Sequence changes in a nanobody against molybdopterin oxidoreductase

The target is molybdopterin oxidoreductase: MKETKTLTCVACPKGCEVTVEFEGDEILNIDGHACPQGKTYAEEEIVAPTRILPTTVKVKNGALPLCPVKTTKQIPLEIIHDAMAIIGQKEVEAPIEIGQIIIENILDSGADIVATRDLPKKIEV

The starting nanobody, numbered sequentially along its chain: QLQLVESGGGLVQAGGSMRLSCAASRNIYDYFVGWHRQAPGKQRELVAKIWRSYTKYADSVKGRFTISRDNTKNTVYLQMNSLKVEDTAVYYCAARLENRRLEYWGQGTQVTVSS

Computed backbone of the complex, before any changes:
């Protein structure tokens, strides 16, 4: 069943009325926007949020006790808290290389957790 | 359009088990699919949800209920064990595509737990 939603865009000073036509979970048409921000605003009202998750992982025998990591792509906001719990329980042996995969396919999301810096062992060399 | 049809409800004695099914009209791999329940005089509450391999449970059912799915049948299950009288409610299946806010709901199935 097609549905129509009319929104007042707050993304720019003109306050355009934007009409979104959609069927279930598919956007069919967006009309009435005067600028690209109006179209983006309307799409965001229908789209659920996703994000890149930046955090840290514990390091064993590293020059620092934590290494920064991130997801390789955006993941649904709903799983962020549980993803952080899994990463928080992980411990990685130094040395760590930038781009090293720390966790593959976290929570079956299609995203890996990768290191965002090099981190050498803590010995004096 | 996504259609959801619940089945498997009925009458069961306390301590018993029951399995609910939520059959979807299309592939639901990329959907968050949840079981909700509403007891008389209470607000509807999330019981369990599943997305791919990710599962989450309400505290009141942890260890007793298991959500699972069979992607080849486009069906999500709720296995309910060690049932209590307070589990009596209408159980609803709901689904939402992972990147959309629109939710689809089934008509519900009654679960009655007698002492």
């Amino acid at each position: 069943m097609k549905e129509t939603k009319t929104l007042t865009c707050v993304a720019c000073p003109k306050g355009c009325e934007v009409t979104v036509e959609f069927e279930g979970d598919e956007i069919l048409n967006i009309d009435g926007h005067a600028c690209p921000q109006g179209k983006t605003y309307a799409e965001e009202e229908i789209v659920a949020p996703t994000r890149i998750l930046p955090t840290t992982v514990k390091v064993k025998n590293g020059a620092l006790p934590l290494c920064p990591v991130k997801t390789t792509k955006q993941i649904p906001l709903e799983i962020i808290h549980d993803a952080m719990a899994i990463i928080g329980q992980k411990e990685v042996e130094a040395p760590i290389e930038i781009g090293q995969i720390i966790i593959e396919n976290i929570l079956d999301s299609g995203a890996d957790i990768v290191a965002t810096r090099d981190l050498p062992k803590k010995i004096e060399v | 359009q996504l259609q959801l049809v619940e089945s498997g409800g009925g009458l069961v004695q306390a301590g018993g088990s029951m399995r609910l099914s939520c059959a979807a009209s299309r592939n639901i791999y990329d959907y968050f699919v949840g079981w909700h329940r509403q007891a008389p005089g209470k607000q509807r509450e999330l019981v369990a949800k599943i997305w791919r391999s990710y599962t989450k449970y309400a505290d009141s059912v942890k260890g007793r209920f298991t959500i699972s799915r069979d992607n080849t049948k486009n069906t999500v299950y709720l296995q309910m064990n060690s049932l209590k009288v307070e589990d009596t409610a209408v159980y609803y299946c709901a689904a939402r595509l992972e990147n959309r806010r629109l939710e689809y709901w089934g008509q519900g199935t009654q679960v009655t737990v007698s002492s």

All structures and binding outcomes here are computed predictions, not laboratory measurements.

Problem: Does p.Leu97Tyr, in the binder's CDR3 loop, help or hurt binding?

Solution: Neither, by prediction. Leucine grazes target Asp25, and the larger tyrosine rests against it with no evident benefit. The starting sequence remains the working design.

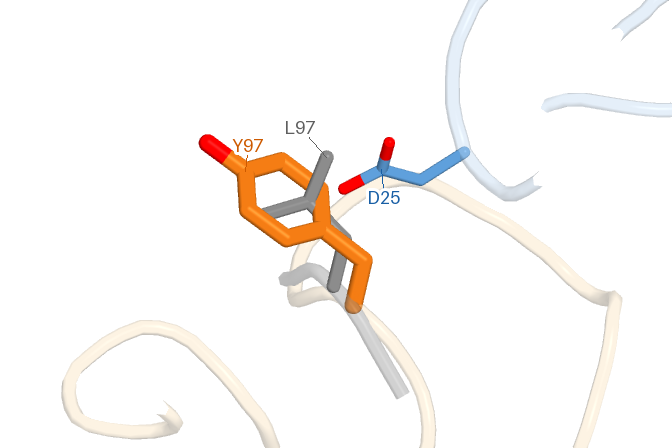
The p.Leu97Tyr change beside target Asp25, with the old side chain gray, the new one orange and target residues blue. Throughout, dashed lines are the polar contacts of just the one model drawn; only those that persist from model to model count as bonds in the text.

Problem: Is p.Trp51Ala, in CDR2, bad news for binding?

Solution: Yes, predicted binding suffers. Tryptophan lies against target Pro76, Ile79 and Ser109, and the alanine variant cannot be placed reliably. A methyl group is probably too small to cover this largely nonpolar patch, so tryptophan stays.

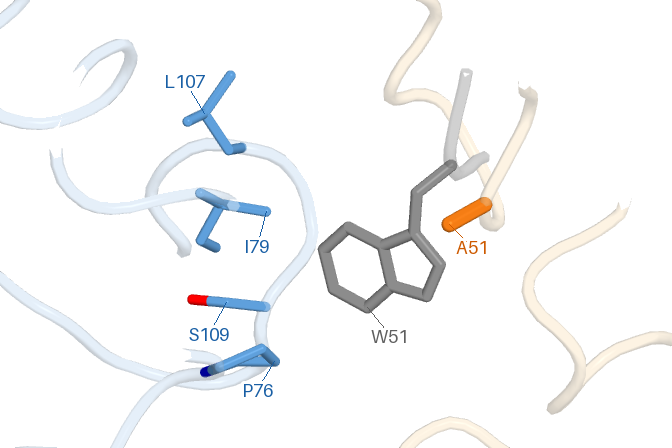
The p.Trp51Ala change with target Pro76, Ile79 and Ser109.

Problem: What effect does p.Tyr54Gly, in CDR2, have on affinity?

Solution: Computed affinity decreases. Tyrosine touches target Ile79, Asp82 and Leu107, and hydrogen-bonds to Asp82 and the Glu78 backbone. The variant's pose is uncertain, but glycine removes both ring and hydroxyl and may loosen the loop. Tyrosine stays.

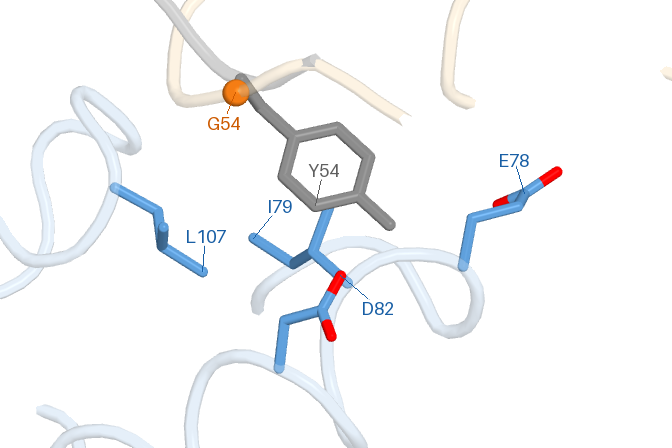
The p.Tyr54Gly variant laid onto the earlier pose, with target Glu78, Ile79, Asp82 and Leu107.

Problem: Could you tell me whether p.Tyr54Lys/p.Glu98Val, spanning CDR2 and CDR3, improves affinity?

Solution: No, predicted affinity drops, and no dependable pose emerges. Binder Glu98 only brushes target Ala48, so losing tyrosine's contacts seems the likelier cause, though neither change is tested alone. Both are discarded.

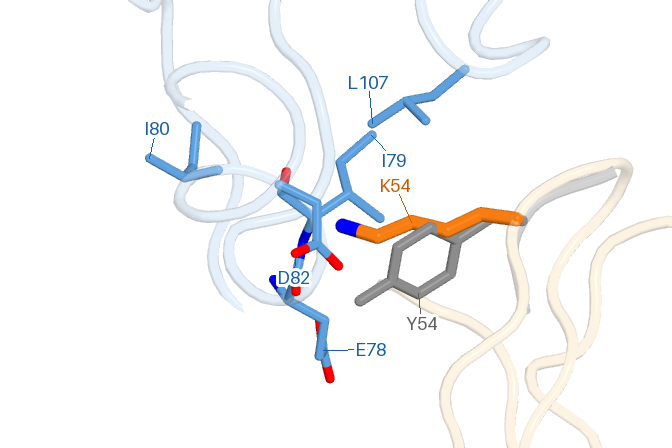
The p.Tyr54Lys change laid onto the earlier pose, with target Glu78, Ile79 and Asp82.

Problem: Briefly, what does p.Arg52Thr in CDR2 do to binding?

Solution: It impairs modelled binding and is dropped. Arginine leans on target Asp108 and hydrogen-bonds to the backbone of Asp108 and Ser109. Threonine is probably too short to do likewise, although its placement is unresolved.

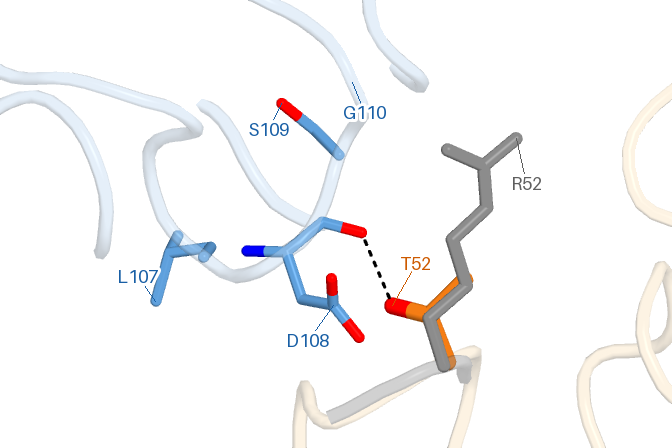
The p.Arg52Thr change with target Asp108 and Ser109.

Problem: Does p.Arg100Leu, in CDR3, hurt or help?

Solution: It helps predicted binding and joins the working design. Arginine contacts target Asp25 and Ile46, with a hydrogen bond to the Asp25 backbone. Leucine gives up that bond and nestles against target Phe22 and Ile46, a hydrophobic surface that plausibly prefers a nonpolar partner.

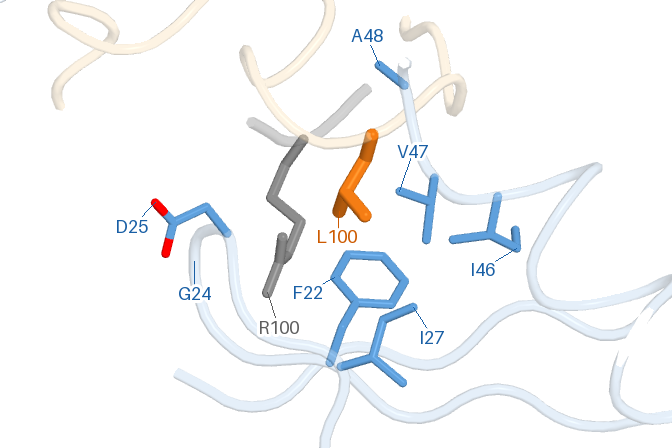
The p.Arg100Leu change with target Phe22, Asp25 and Ile46.

Problem: Is p.Ser53Arg/p.Leu100Phe, in CDR2 and CDR3, bad news?

Solution: Yes, computed binding suffers badly, and the pair is dropped. Serine hydrogen-bonds to target Asp108 through backbone and side chain, while leucine meets target Phe22 and Ile46. The bulkier replacements may crowd these sites, but there is no trustworthy pose, and neither can be blamed alone.

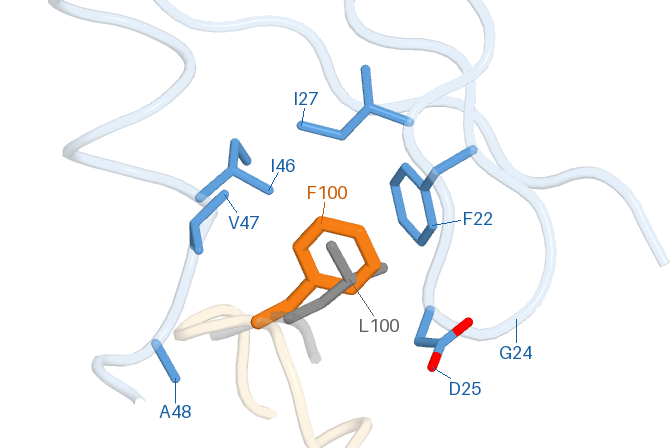
The p.Leu100Phe change with target Phe22 and Ile46.

Problem: How does p.Leu97Ile, in CDR3, affect affinity?

Solution: It has no discernible predicted effect, so leucine stays. Contact shifts from target Gly24, which leucine touches in the working design, to neighboring Asp25. Together with the tyrosine variant, this suggests a tolerant position.

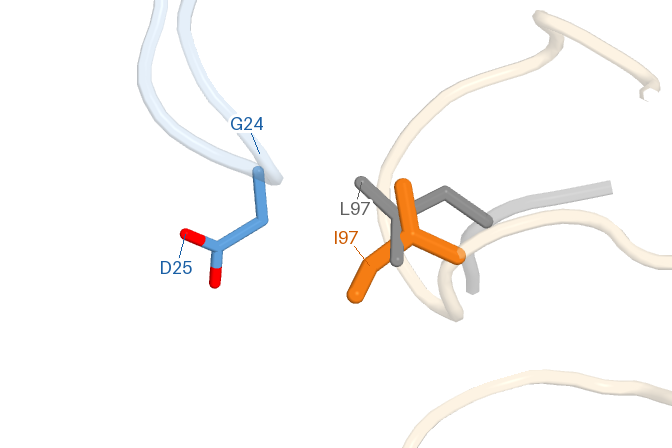
The p.Leu97Ile change with target Gly24 and Asp25.

Problem: Would p.Arg101Ile, in CDR3, improve affinity?

Solution: No, modelled affinity drops, and arginine stays. Isoleucine keeps the backbone pairing with target Ile46 and still touches Glu45 and Ala48. It loses the packing against target Val47 and arginine's hydrogen bonds to the Glu44 and Val47 backbones. A short, branched side chain may cover this stretch less well.

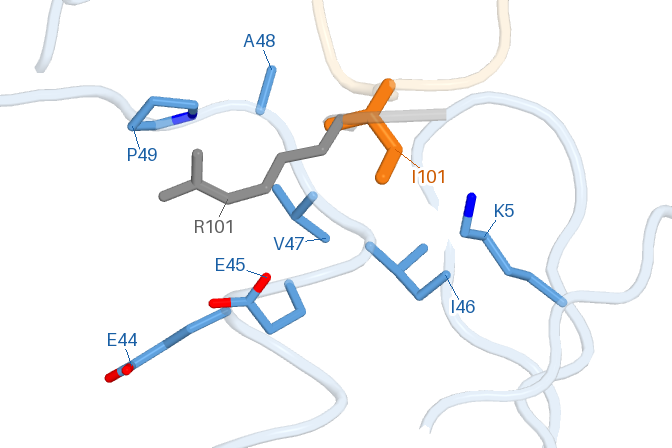
The p.Arg101Ile change with target Glu44 through Pro49.

Problem: In short, what does p.Phe32Leu/p.Arg52Asn, in CDR1 and CDR2, do to binding?

Solution: It severely impairs predicted binding and is discarded. Phenylalanine covers target Pro76, Glu78 and Ile79, while arginine bonds to the target backbone at Asp108 and Ser109. The variant has no reliable pose. Smaller side chains may fall short at both sites, but their effects cannot be separated.

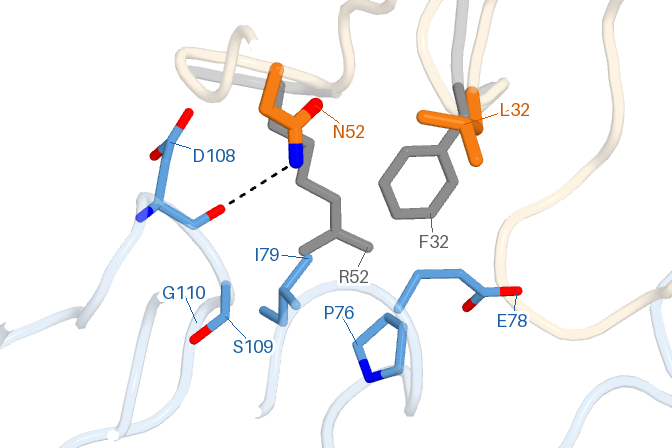
The p.Phe32Leu/p.Arg52Asn changes with target Pro76, Glu78, Ile79, Asp108 and Ser109.

Problem: Does p.Arg52His, in CDR2, help or hurt?

Solution: It hurts computed binding and leaves the pose uncertain, so arginine stays. Like threonine and asparagine, histidine can donate hydrogen bonds but probably lacks the reach to the backbone of target Asp108 and Ser109.

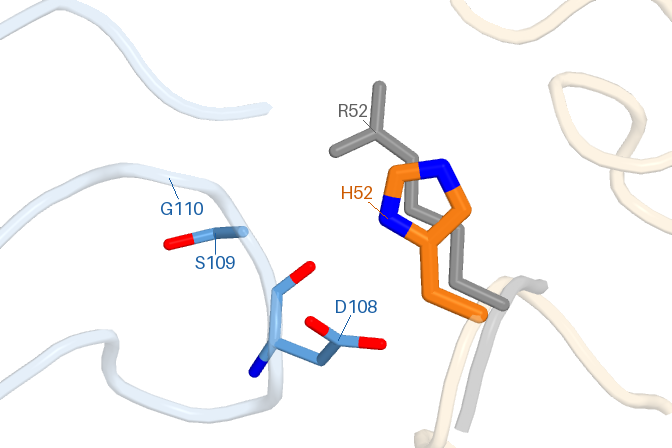
The p.Arg52His change with target Asp108, Ser109 and Gly110.

Problem: Is p.Ser53Arg/p.Arg101Trp, in CDR2 and CDR3, bad news?

Solution: No, the prediction is neutral, and the working design stands. Binder Arg53 trades serine's hydrogen bonds to target Asp108 for backbone pairing with Leu107, and rests against both. Binder Trp101 keeps the backbone pairing with target Ile46 and reaches Pro49, but loses the bonds to Glu44 and Val47.

Elsewhere, binder Leu100 gains contact with target Ile27. Binder Arg52 loses its bond to target Ser109, and target Asp82 loses its hydrogen bond from binder Tyr54 and its salt bridge with binder Lys56. Gains and losses may cancel. Since Arg53 is tolerated here, Phe100 becomes the likelier culprit in the earlier pair.

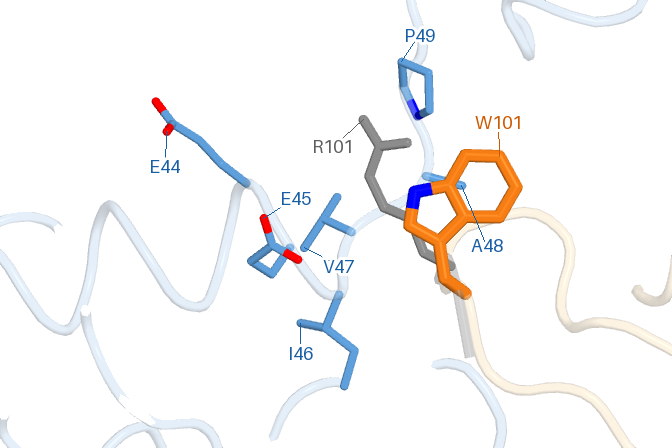
The p.Arg101Trp change with target Glu44 through Pro49.

Problem: What is the effect of p.Asn99Lys, in CDR3, on affinity?

Solution: Predicted affinity increases, and the change is carried forward. Lysine preserves asparagine's backbone pairing with target Ala48 and its contact with Asp25, while adding a salt bridge to that aspartate. The charge match is the likely benefit. Binder Leu100 also gains contact with target Asp25, and binder Arg101 bonds to the target's Glu45 backbone.

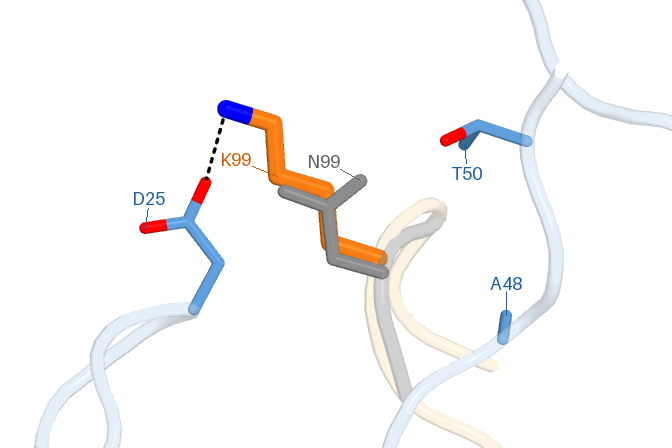
The p.Asn99Lys change with target Asp25, Ala48 and Thr50.

Problem: Briefly, what does p.Ser53Met/p.Glu98Trp, in CDR2 and CDR3, do to binding?

Solution: It improves modelled binding, and both changes enter the working design. Methionine exchanges serine's hydrogen bonds to target Asp108 for backbone pairing with Leu107 and packing against both. Where glutamate skims target Ala48, tryptophan settles onto Thr50 and Pro76.

Binder Tyr54 loses its hydrogen bond to target Asp82 and its contact with Leu107, and binder Lys56 loses its salt bridge to that aspartate. Added nonpolar contact may outweigh these losses, though neither change can be credited alone.

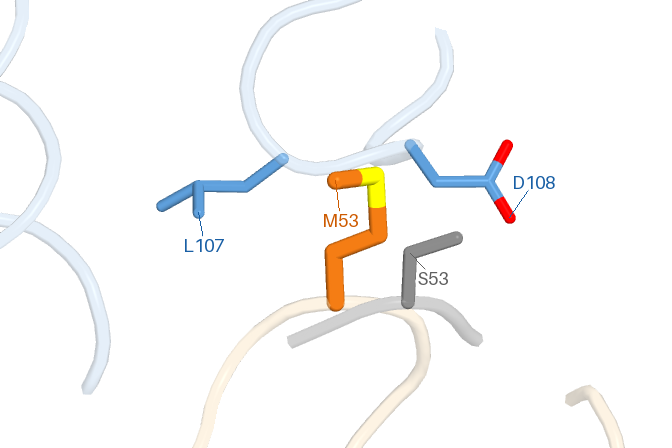
The p.Ser53Met change with target Leu107 and Asp108.

Problem: Does p.Lys99His, in CDR3, hurt or help?

Solution: It hurts predicted binding greatly, so lysine stays. Histidine still pairs with the backbone of target Ala48 and touches Asp25, but a hydrogen bond to that aspartate's backbone replaces the salt bridge. Histidine is mostly uncharged at neutral pH, which again suggests that positive charge matters here.

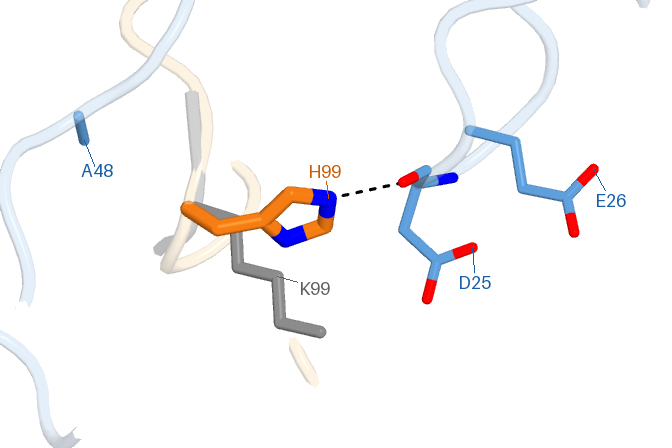
The p.Lys99His change with target Asp25, Glu26 and Ala48.

Problem: Is p.Tyr54Asn/p.Arg96Asn, in CDR2 and CDR3, bad news?

Solution: Yes, computed binding suffers heavily, and the pair is discarded. Tyrosine's contacts with target Glu78, Ile79 and Asp82 give way to a faint touch on Leu107. Binder Asn96 has no stable partner in place of arginine's salt bridge to target Glu78, and binder Met53 stops packing against target Leu107.

New contacts, including binder Lys56 with the target's Glu78 backbone and binder Trp98 with target Ile75, do not compensate. The pair probably loosens the hold on the target helix around Glu78.

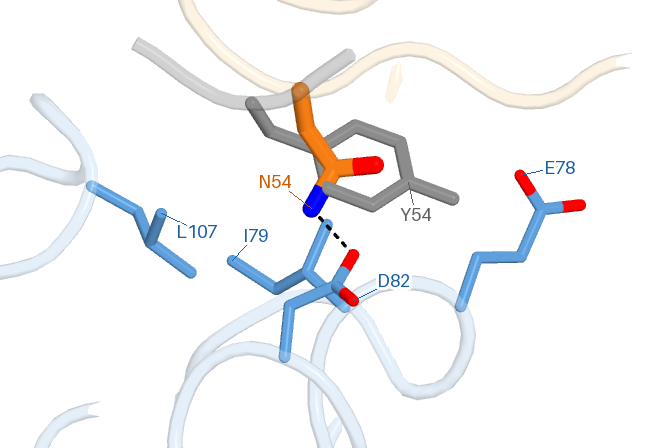
The p.Tyr54Asn change with target Glu78, Ile79, Asp82 and Leu107.

The best design carries p.Ser53Met/p.Glu98Trp/p.Asn99Lys/p.Arg100Leu. It is predicted to bind far better than the start, with moderate confidence in the modelled interface.

Its sequence is: QLQLVESGGGLVQAGGSMRLSCAASRNIYDYFVGWHRQAPGKQRELVAKIWRMYTKYADSVKGRFTISRDNTKNTVYLQMNSLKVEDTAVYYCAARLWKLRLEYWGQGTQVTVSS

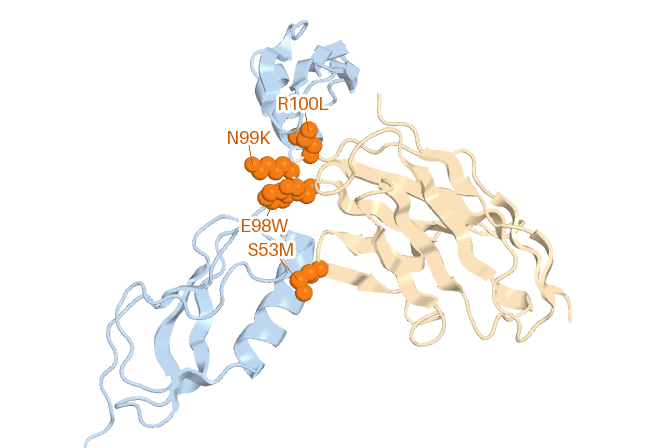
The final complex, with the target pale blue, the binder pale orange and the changed side chains as orange spheres.

The predictions favor keeping the binder's aromatic Phe32, Trp51 and Tyr54 around target Ile79, with binder Arg96 opposite target Glu78, although Phe32 and Arg96 are changed only in pairs. They also favor long arginines at binder positions 52 and 101 to reach the target backbone, lysine at 99 against target Asp25, and leucine at 100 against target Phe22 and Ile46. Binder Met53 and Trp98 are favored together, while position 97 appears tolerant. The changes to avoid are shrinking the aromatics, shortening Arg52, placing isoleucine at 101, removing the charge at 99 and, less certainly, putting phenylalanine at 100.